Mutations in an antibody Fv against the PhiH1 repressor-like protein

The target is the PhiH1 repressor-like protein from Halobacteria.

Target sequence: MDESTTDASDEPAAETESENEAEQETDAEWMDPADKPILEFLQSEDAFEPSQLDEAGLCPGNFGAYRCRELTKYGLLNNPMTGVYEVSERGEQYLDGELDPSELEPDE

Starting Fv, with heavy (H:) and light (L:) chains each numbered sequentially: VH: QITLKESGPTLVKPTQTLTLTCTVSGFSLTSHNVNWIRQPPGKALEWLGVISSSGNTIYNAAFMSRLTITKDNSKNQVVLTMNNMDPVDTATYYCARAIDRPGSYAFAYWGQGTLVTVSS VL: DIQMTQSPSSLSASVGDRVTITCKASQDIFDTLAWYQQKPGKAPKLLIYDATTRHTGVPDRFSGSGYGTDFTFTISSLQPEDIATYFCQQNLLSPLTFGQGTKLEIK

Folding the sequences together gives this model.
């Protein structure tokens, strides 16, 4: 009986299937791996300041603020005032799997 | 044409309260935020705070104990109130609006500024 | 608060010269930097936002570069009307903060 299970790691590490393996860490090329966790955290909060991401241990406050600006540019966050963010209707649709972020363009 | 214009007293005595009005034209206060920024003579600009289109405020922590920003949307007016003025508060006071780009907070629209002198 | 440090504090150059001004942030601000021109008795005028993007109507001789903490503002060929003080500004985190300014004079 051949019980030679070839390929317990039969596929090469997932990172060898494409030169763009980093893109598979995110749902769009413009996104950062931190973006989805940030959106999920903000979804549980009403209006939010990026320093709260740092206090929660999610990411440094300055990096979180930068990602929130990028998410706002692509319409996944609303920014009611300088330094305060909330998840937009499109951001909620993204988190529910109802929107493809690769189809979004920055509002510029 | 978008304009902002500061008005109010140009001379204030120490301990008095400063009240400045920013009158806007060419845009709605229900659609855009308005910032207050000051510049002491020969020194860097200092951001004081912002009032949002919905009326929420954020203040620079260095001033927040004595600073209030309010607005009247129907009059196109944003009001800065700063208590307990001191000679170090002598500055040109500006109101400003950010560039119309989501996620960017660069100030593209400024009032002409008003110099407020605080002295006995 | 994020401190913005400009250098030099003043600069004298001839018409046609290439002028560079630097701005350093006390922490990473990515590309969230603006440059302003201010002439005596006037409000600042926005030149560059997001570190490298010229504002509408700003001449091509003005440019910005940098990312993270170190930023450079360049006037490729100085003109007489460019006499002014130039400021950088970070707009990543409240409070928004400005550099001390660089006073530019024509020889």
């Amino acid at each position: 009986m051949d019980e030679s299970t070839t390929d317990a790691s039969d596929e090469p590490a997932a990172e060898t299937e494409s030169e763009n393996e980093a893109e598979q860490e995110t749902d769009a090329e413009w996104m950062d791996p931190a973006d989805k966790p940030i959106l999920e955290f903000l979804q549980s909060e009403d209006a939010f300041e990026p320093s709260q991401l740092d206090e929660a241990g999610l990411c440094p406050g300055n990096f979180g603020a930068y990602r929130c600006r990028e998410l706002t540019k692509y319409g996944l966050l609303n920014n009611p005032m300088t330094g305060v963010y909330e998840v937009s209707e499109r951001g909620e649709q993204y988190l529910d799997g109802e929107l493809d972020p690769s189809e979004l363009e920055p509002d510029e | 044409q978008i304009t902002l214009k500061e008005s109010g007293p140009t001379l204030v005595k120490p301990t008095q309260t400063l009240t400045l009005t920013c009158t806007v034209s060419g845009f709605s206060l229900t659609s855009h935020n308005v910032n207050w920024i000051r510049q002491p003579p020969g020194k860097a600009l200092e951001w004081l705070g912002v009032i949002s289109s919905s009326g929420n405020t954020i203040y620079n922590a260095a001033f927040m104990s004595r600073l209030t920003i309010t607005k009247d949307n129907s009059k196109n007016q944003v009001v800065l109130t700063m208590n307990n003025m001191d000679p170090v508060d002598t500055a040109t006071y500006y109101c400003a609006r950010a560039i119309d780009r989501p996620g960017s907070y660069a100030f593209a629209y400024w009032g002409q500024g008003t110099l407020v002198t605080v002295s006995s | 608060d994020i401190q913005m440090t400009q250098s030099p504090s003043s600069l004298s150059a001839s018409v046609g010269d290439r002028v560079t001004i630097t701005c350093k942030a006390s922490q990473d601000i990515f590309d969230t930097l603006a440059w302003y021109q201010q002439k005596p008795g006037k409000a600042p005028k926005l030149l560059i936002y997001d570190a490298t993007t010229r504002h509408t109507g700003v001449p091509d001789r003005f440019s910005g570069s940098g990312y993270g903490t170190d930023f450079t503002f360049t006037i490729s060929s100085l003109q007489p009307e460019d006499i002014a003080t130039y400021f950088c500004q970070q707009n990543l985190l409240s409070p928004l903060t400005f550099g001390q300014g660089t006073k530019l004079e024509i020889k």

All structures and effects described here are computed predictions, untested by experiment.

The first candidate combines L:F30Y and L:L93F. In the starting design, which serves as the parent, L:F30 rests against target N62, F63 and Y66, and L:L93 against N62 and A65. The pair is predicted to impair binding. Both positions keep their partners and L:F93 also reaches target G61, but L:D31 now lies near target E70. Repulsion between these acids, or the added bulk, may be responsible.

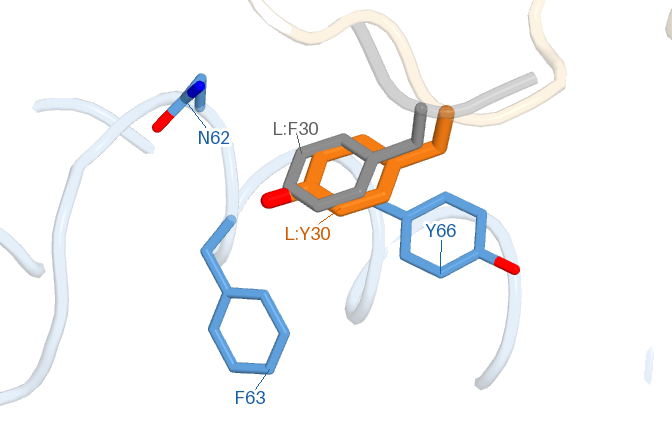
L:F30Y, with the old side chain in gray, the new one in orange, and target N62, F63 and Y66 in blue. Throughout, dashed lines are the polar contacts of just the one model drawn; the description keeps to bonds found in a majority of the models.

L:D28Y replaces a residue whose backbone hydrogen-bonds to target N62. Predicted binding is essentially unchanged, and the parent is retained. The bond persists, probably because it needs no particular side chain.

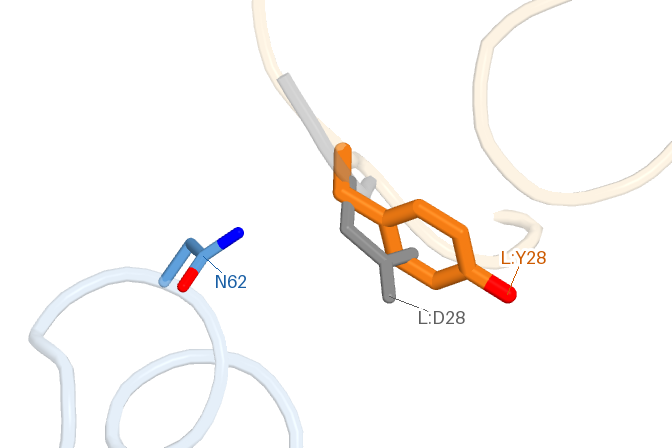
L:D28Y beside target N62.

The next candidate carries H:G103R, L:D31L and L:L96D. The backbone of H:G103, in CDR-H3, hydrogen-bonds to target R69, while L:D31 grazes Y66 and L:L96 lies against T82. It is predicted to bind more weakly. H:R103 meets target E108, but R69 loses both the backbone bond and a salt bridge with L:D50, and L:D96 scarcely reaches T82. The looser hold on R69 is a plausible cause.

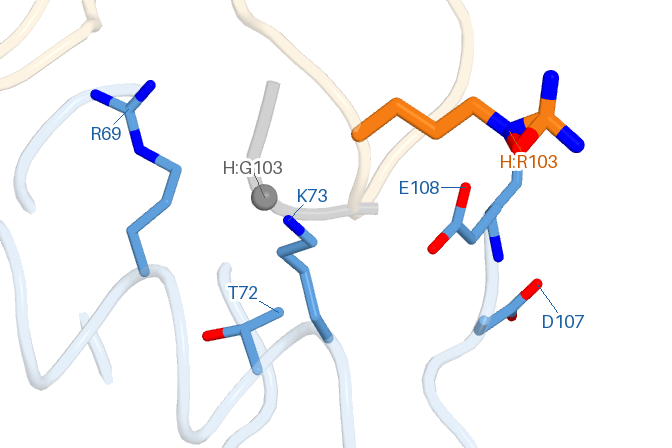
H:G103R with target R69, T72, K73, D107 and E108.

H:S52W, L:Q27S and L:D50E are tested together. In the parent, H:S52 contacts target M81, L:Q27 brushes N62, and L:D50 forms salt bridges with R69 and K73. The combination is predicted to impair binding severely. No reliable complex emerges, so contacts cannot explain the loss, although a bulky tryptophan or a longer acid could disturb the fit.

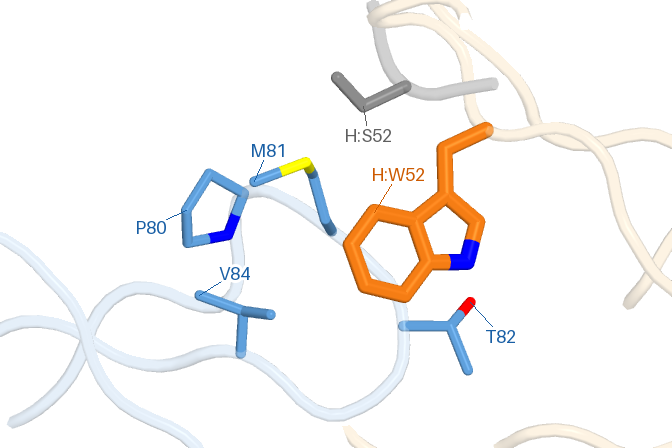
H:S52W with target P80, M81, T82 and V84.

Another candidate joins H:N35S, L:T32V and L:L92Y. H:N35 lightly touches target T82, L:T32 lies against R69, and L:L92 sits on the helical residues N62, A65 and Y66. This Fv is predicted to bind far more weakly, and its placement on the target is uncertain. Tyrosine may crowd the helix, but its effect is not isolated.

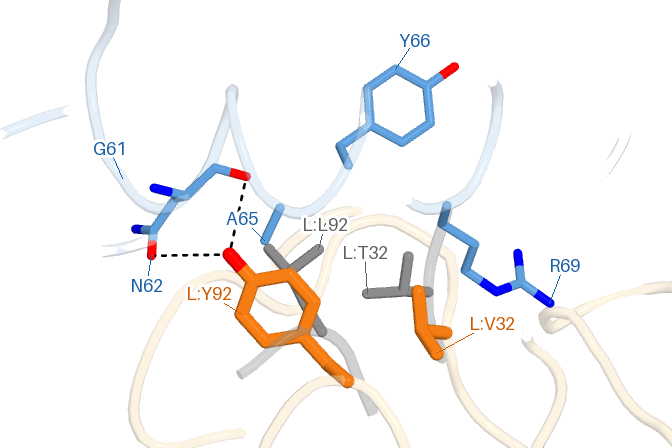
L:L92Y and L:T32V with target G61, N62, A65, Y66 and R69.

L:L92Y is also combined with H:G103A and L:L93I. These alter the two CDR-L3 leucines that share target N62 and A65, and the glycine that bonds to R69. Much weaker binding is predicted, with no dependable structure to inspect. The shared tyrosine becomes a stronger suspect, though the other mutations could also contribute.

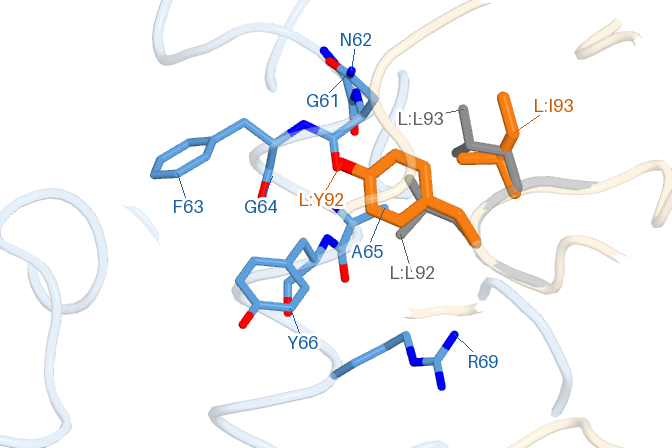
L:L92Y and L:L93I laid onto the parent's pose, with target G61 through Y66 and R69.

L:T32S removes a methyl group from the CDR-L1 residue that lies against target R69. It is predicted to improve binding, and this candidate becomes the parent. The serine hydrogen-bonds to R69 and H:R101 gains a salt bridge with target E108, although H:G103 loses its bond to R69. The smaller side chain probably gives the arginine room to settle.

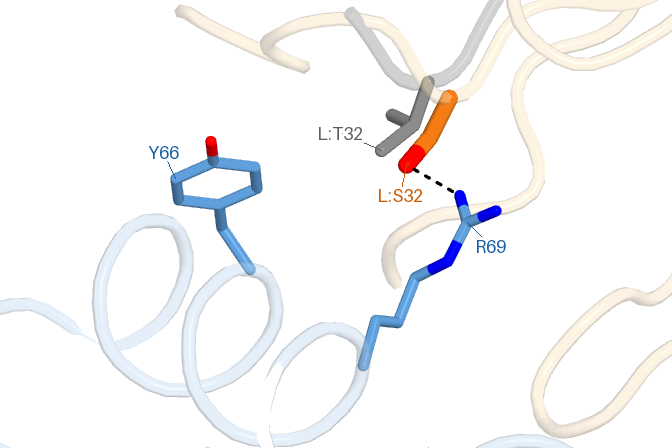
L:T32S with target Y66 and R69.

On this parent, H:R101F, L:F30Y and L:L92V change the arginine paired with target E108 and two hydrophobic residues covering N62 and Y66. The set is predicted to impair binding greatly. Its bound arrangement is unresolved, but phenylalanine cannot form the salt bridge, and valine may cover the helix less well than leucine.

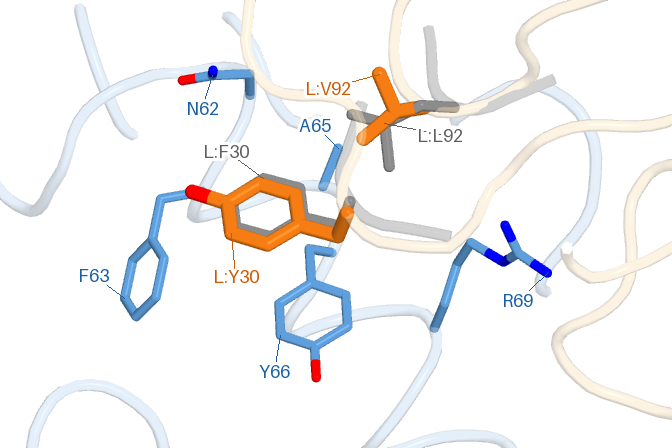
L:L92V and L:F30Y with target N62, F63, A65, Y66 and R69.

H:S104V alters a CDR-H3 residue with no consistent target contact. The candidate is predicted to bind more weakly. The valine just reaches target R69, and H:R101 gains a hydrogen bond to the backbone of E108. These contacts do not explain the decline.

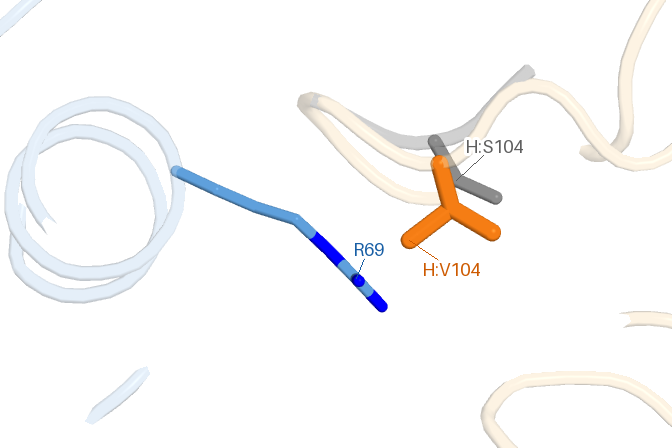
H:S104V beside target R69.

H:Y105H replaces a CDR-H3 tyrosine that lies against target N79, T82 and G83 and hydrogen-bonds to N79 and the G83 backbone. The mutation is predicted to impair binding. Histidine keeps the N79 bond and the T82 contact but no longer engages G83, while H:G103 regains its bond to R69. The smaller ring likely covers this target loop less fully.

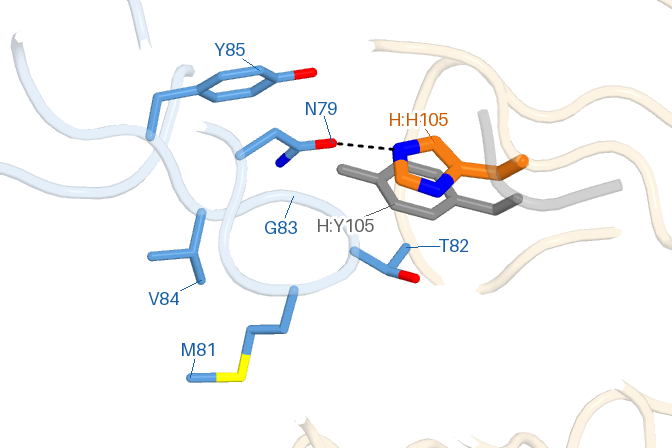
H:Y105H with target N79 and M81 through Y85.

The next candidate combines H:Y105H with L:S32A and L:N91D. The tyrosine contacts the target loop around T82, and both light-chain residues hydrogen-bond to target R69. It is predicted to bind more tightly and becomes the parent. L:D91 forms a salt bridge and a backbone hydrogen bond with R69, which also rests against L:A32 and bonds to the H:G103 backbone. H:H105 behaves as before, and H:V50 gains contact with target M81. Since histidine alone is unfavorable, the gain probably comes from the light chain, where an acid now complements the arginine, although neither mutation there is tested separately.

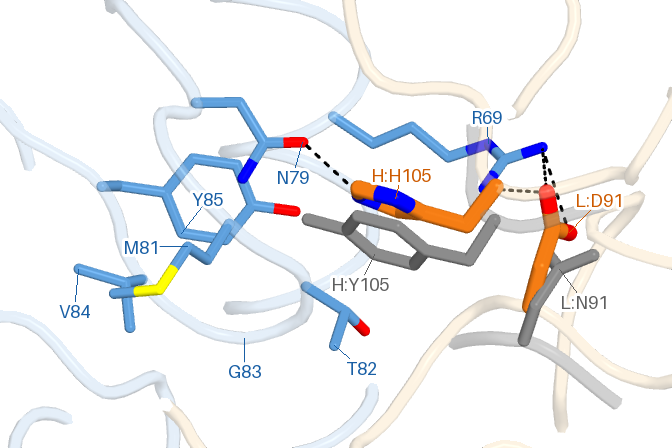
H:Y105H and L:N91D with target R69, N79 and M81 through Y85.

L:L92N puts a polar side chain of similar size in place of the leucine on target N62, A65 and Y66. Predicted binding weakens. The asparagine hydrogen-bonds to R69 and the backbones of N62 and Y66, and L:D31 gains a salt bridge with R69. However, R69 loses its interactions with H:G103, L:A32 and L:D50. The new polar bonds apparently do not repay the lost nonpolar packing and the rearrangement around the arginine.

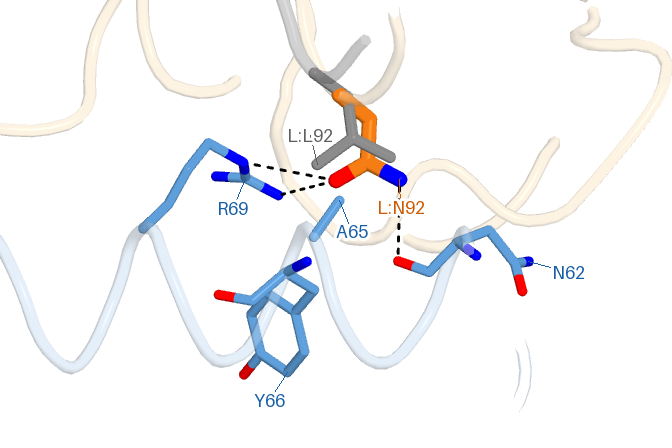
L:L92N with target N62, A65, Y66 and R69.

H:N56D and H:I58G change CDR-H2, where both original residues contact target M81 and the isoleucine also meets V84. Together they are predicted to improve binding, and both pass into the parent. Each new residue only skims M81, so the contacts offer no clear reason for the gain. Relief of crowding or greater backbone freedom is possible.

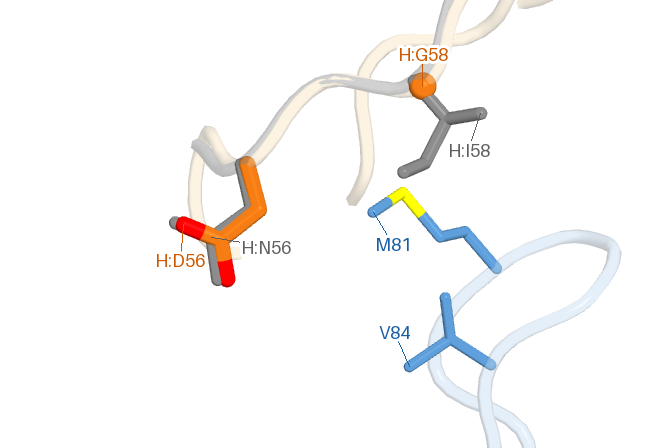
H:I58G and H:N56D with target M81 and V84.

H:N35P and L:L96F alter a CDR-H1 residue with no stable target contact in this parent and the leucine against target T82. The candidate is predicted to bind much more weakly. Phenylalanine still meets T82, but H:N33 loses its hydrogen bond to the target P80 backbone and H:V50 separates from M81. Proline, which lacks a backbone NH, may distort the strand near H:N33, or the larger ring may displace the target loop.

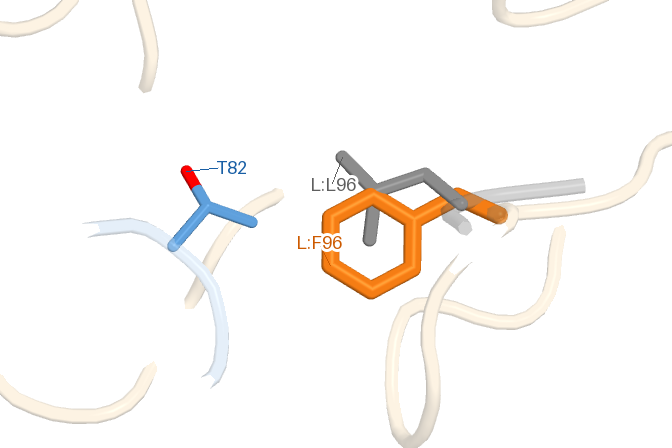
L:L96F beside target T82.

H:N33Y, H:S52W and L:S94M enlarge three side chains. H:N33 bonds to the target P80 backbone, H:S52 contacts M81, and L:S94 grazes T82 and G83. These mutations are predicted to impair binding sharply. H:Y33 lies against target P80, M81 and T82 without the hydrogen bond, H:W52 against M81 and V84, and L:M94 against E49 and T82. The wider contact seems not to offset the lost bond and possible crowding.

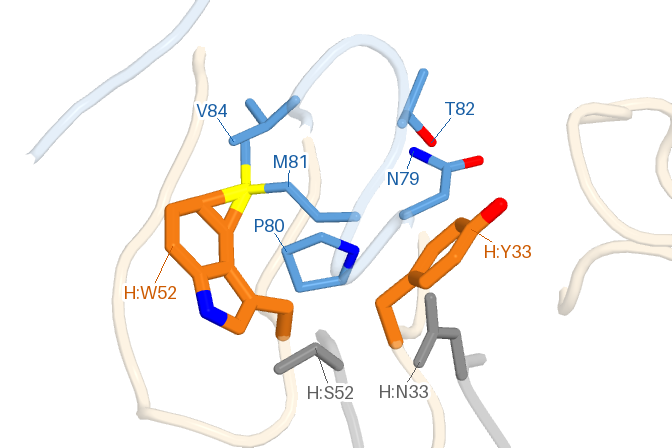
H:N33Y and H:S52W with target N79, P80, M81, T82 and V84.

The best design overall differs from the start by H:N56D, H:I58G, H:Y105H, L:T32A and L:N91D. It is predicted to bind far more tightly than the starting Fv, and its interface is modelled with confidence.

Its sequence is: VH: QITLKESGPTLVKPTQTLTLTCTVSGFSLTSHNVNWIRQPPGKALEWLGVISSSGDTGYNAAFMSRLTITKDNSKNQVVLTMNNMDPVDTATYYCARAIDRPGSHAFAYWGQGTLVTVSS VL: DIQMTQSPSSLSASVGDRVTITCKASQDIFDALAWYQQKPGKAPKLLIYDATTRHTGVPDRFSGSGYGTDFTFTISSLQPEDIATYFCQQDLLSPLTFGQGTKLEIK

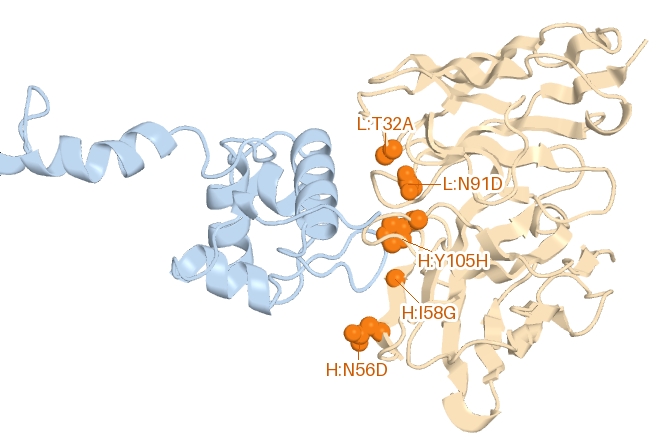
The whole final complex, with the target in pale blue, the binder in pale orange, and side chains that differ from the start as orange spheres.

The predictions favor a binder that surrounds target R69, with aspartates at L:50 and L:91, a small residue at L:32, and glycine at H:103 offering a backbone bond. L:D50 also pairs with target K73. The helical surface from target N62 to Y66 suits the nonpolar side chains L:F30, L:L92 and L:L93. The target loop from N79 to T82 takes hydrogen bonds from H:N33 and H:H105, with packing from H:W47, H:V50, H:S52 and L:L96, while close packing by H:56 and H:58 appears dispensable. H:R101 and H:P102 meet the target's acidic end at E108 and D107.

The predictions disfavor asparagine at L:92, valine at H:104, and histidine at H:105 without the accompanying light-chain mutations. Tyrosine at L:30 or L:92, proline at H:35, and large aromatics at H:33 or H:52 also look best avoided, although each appears only alongside other mutations.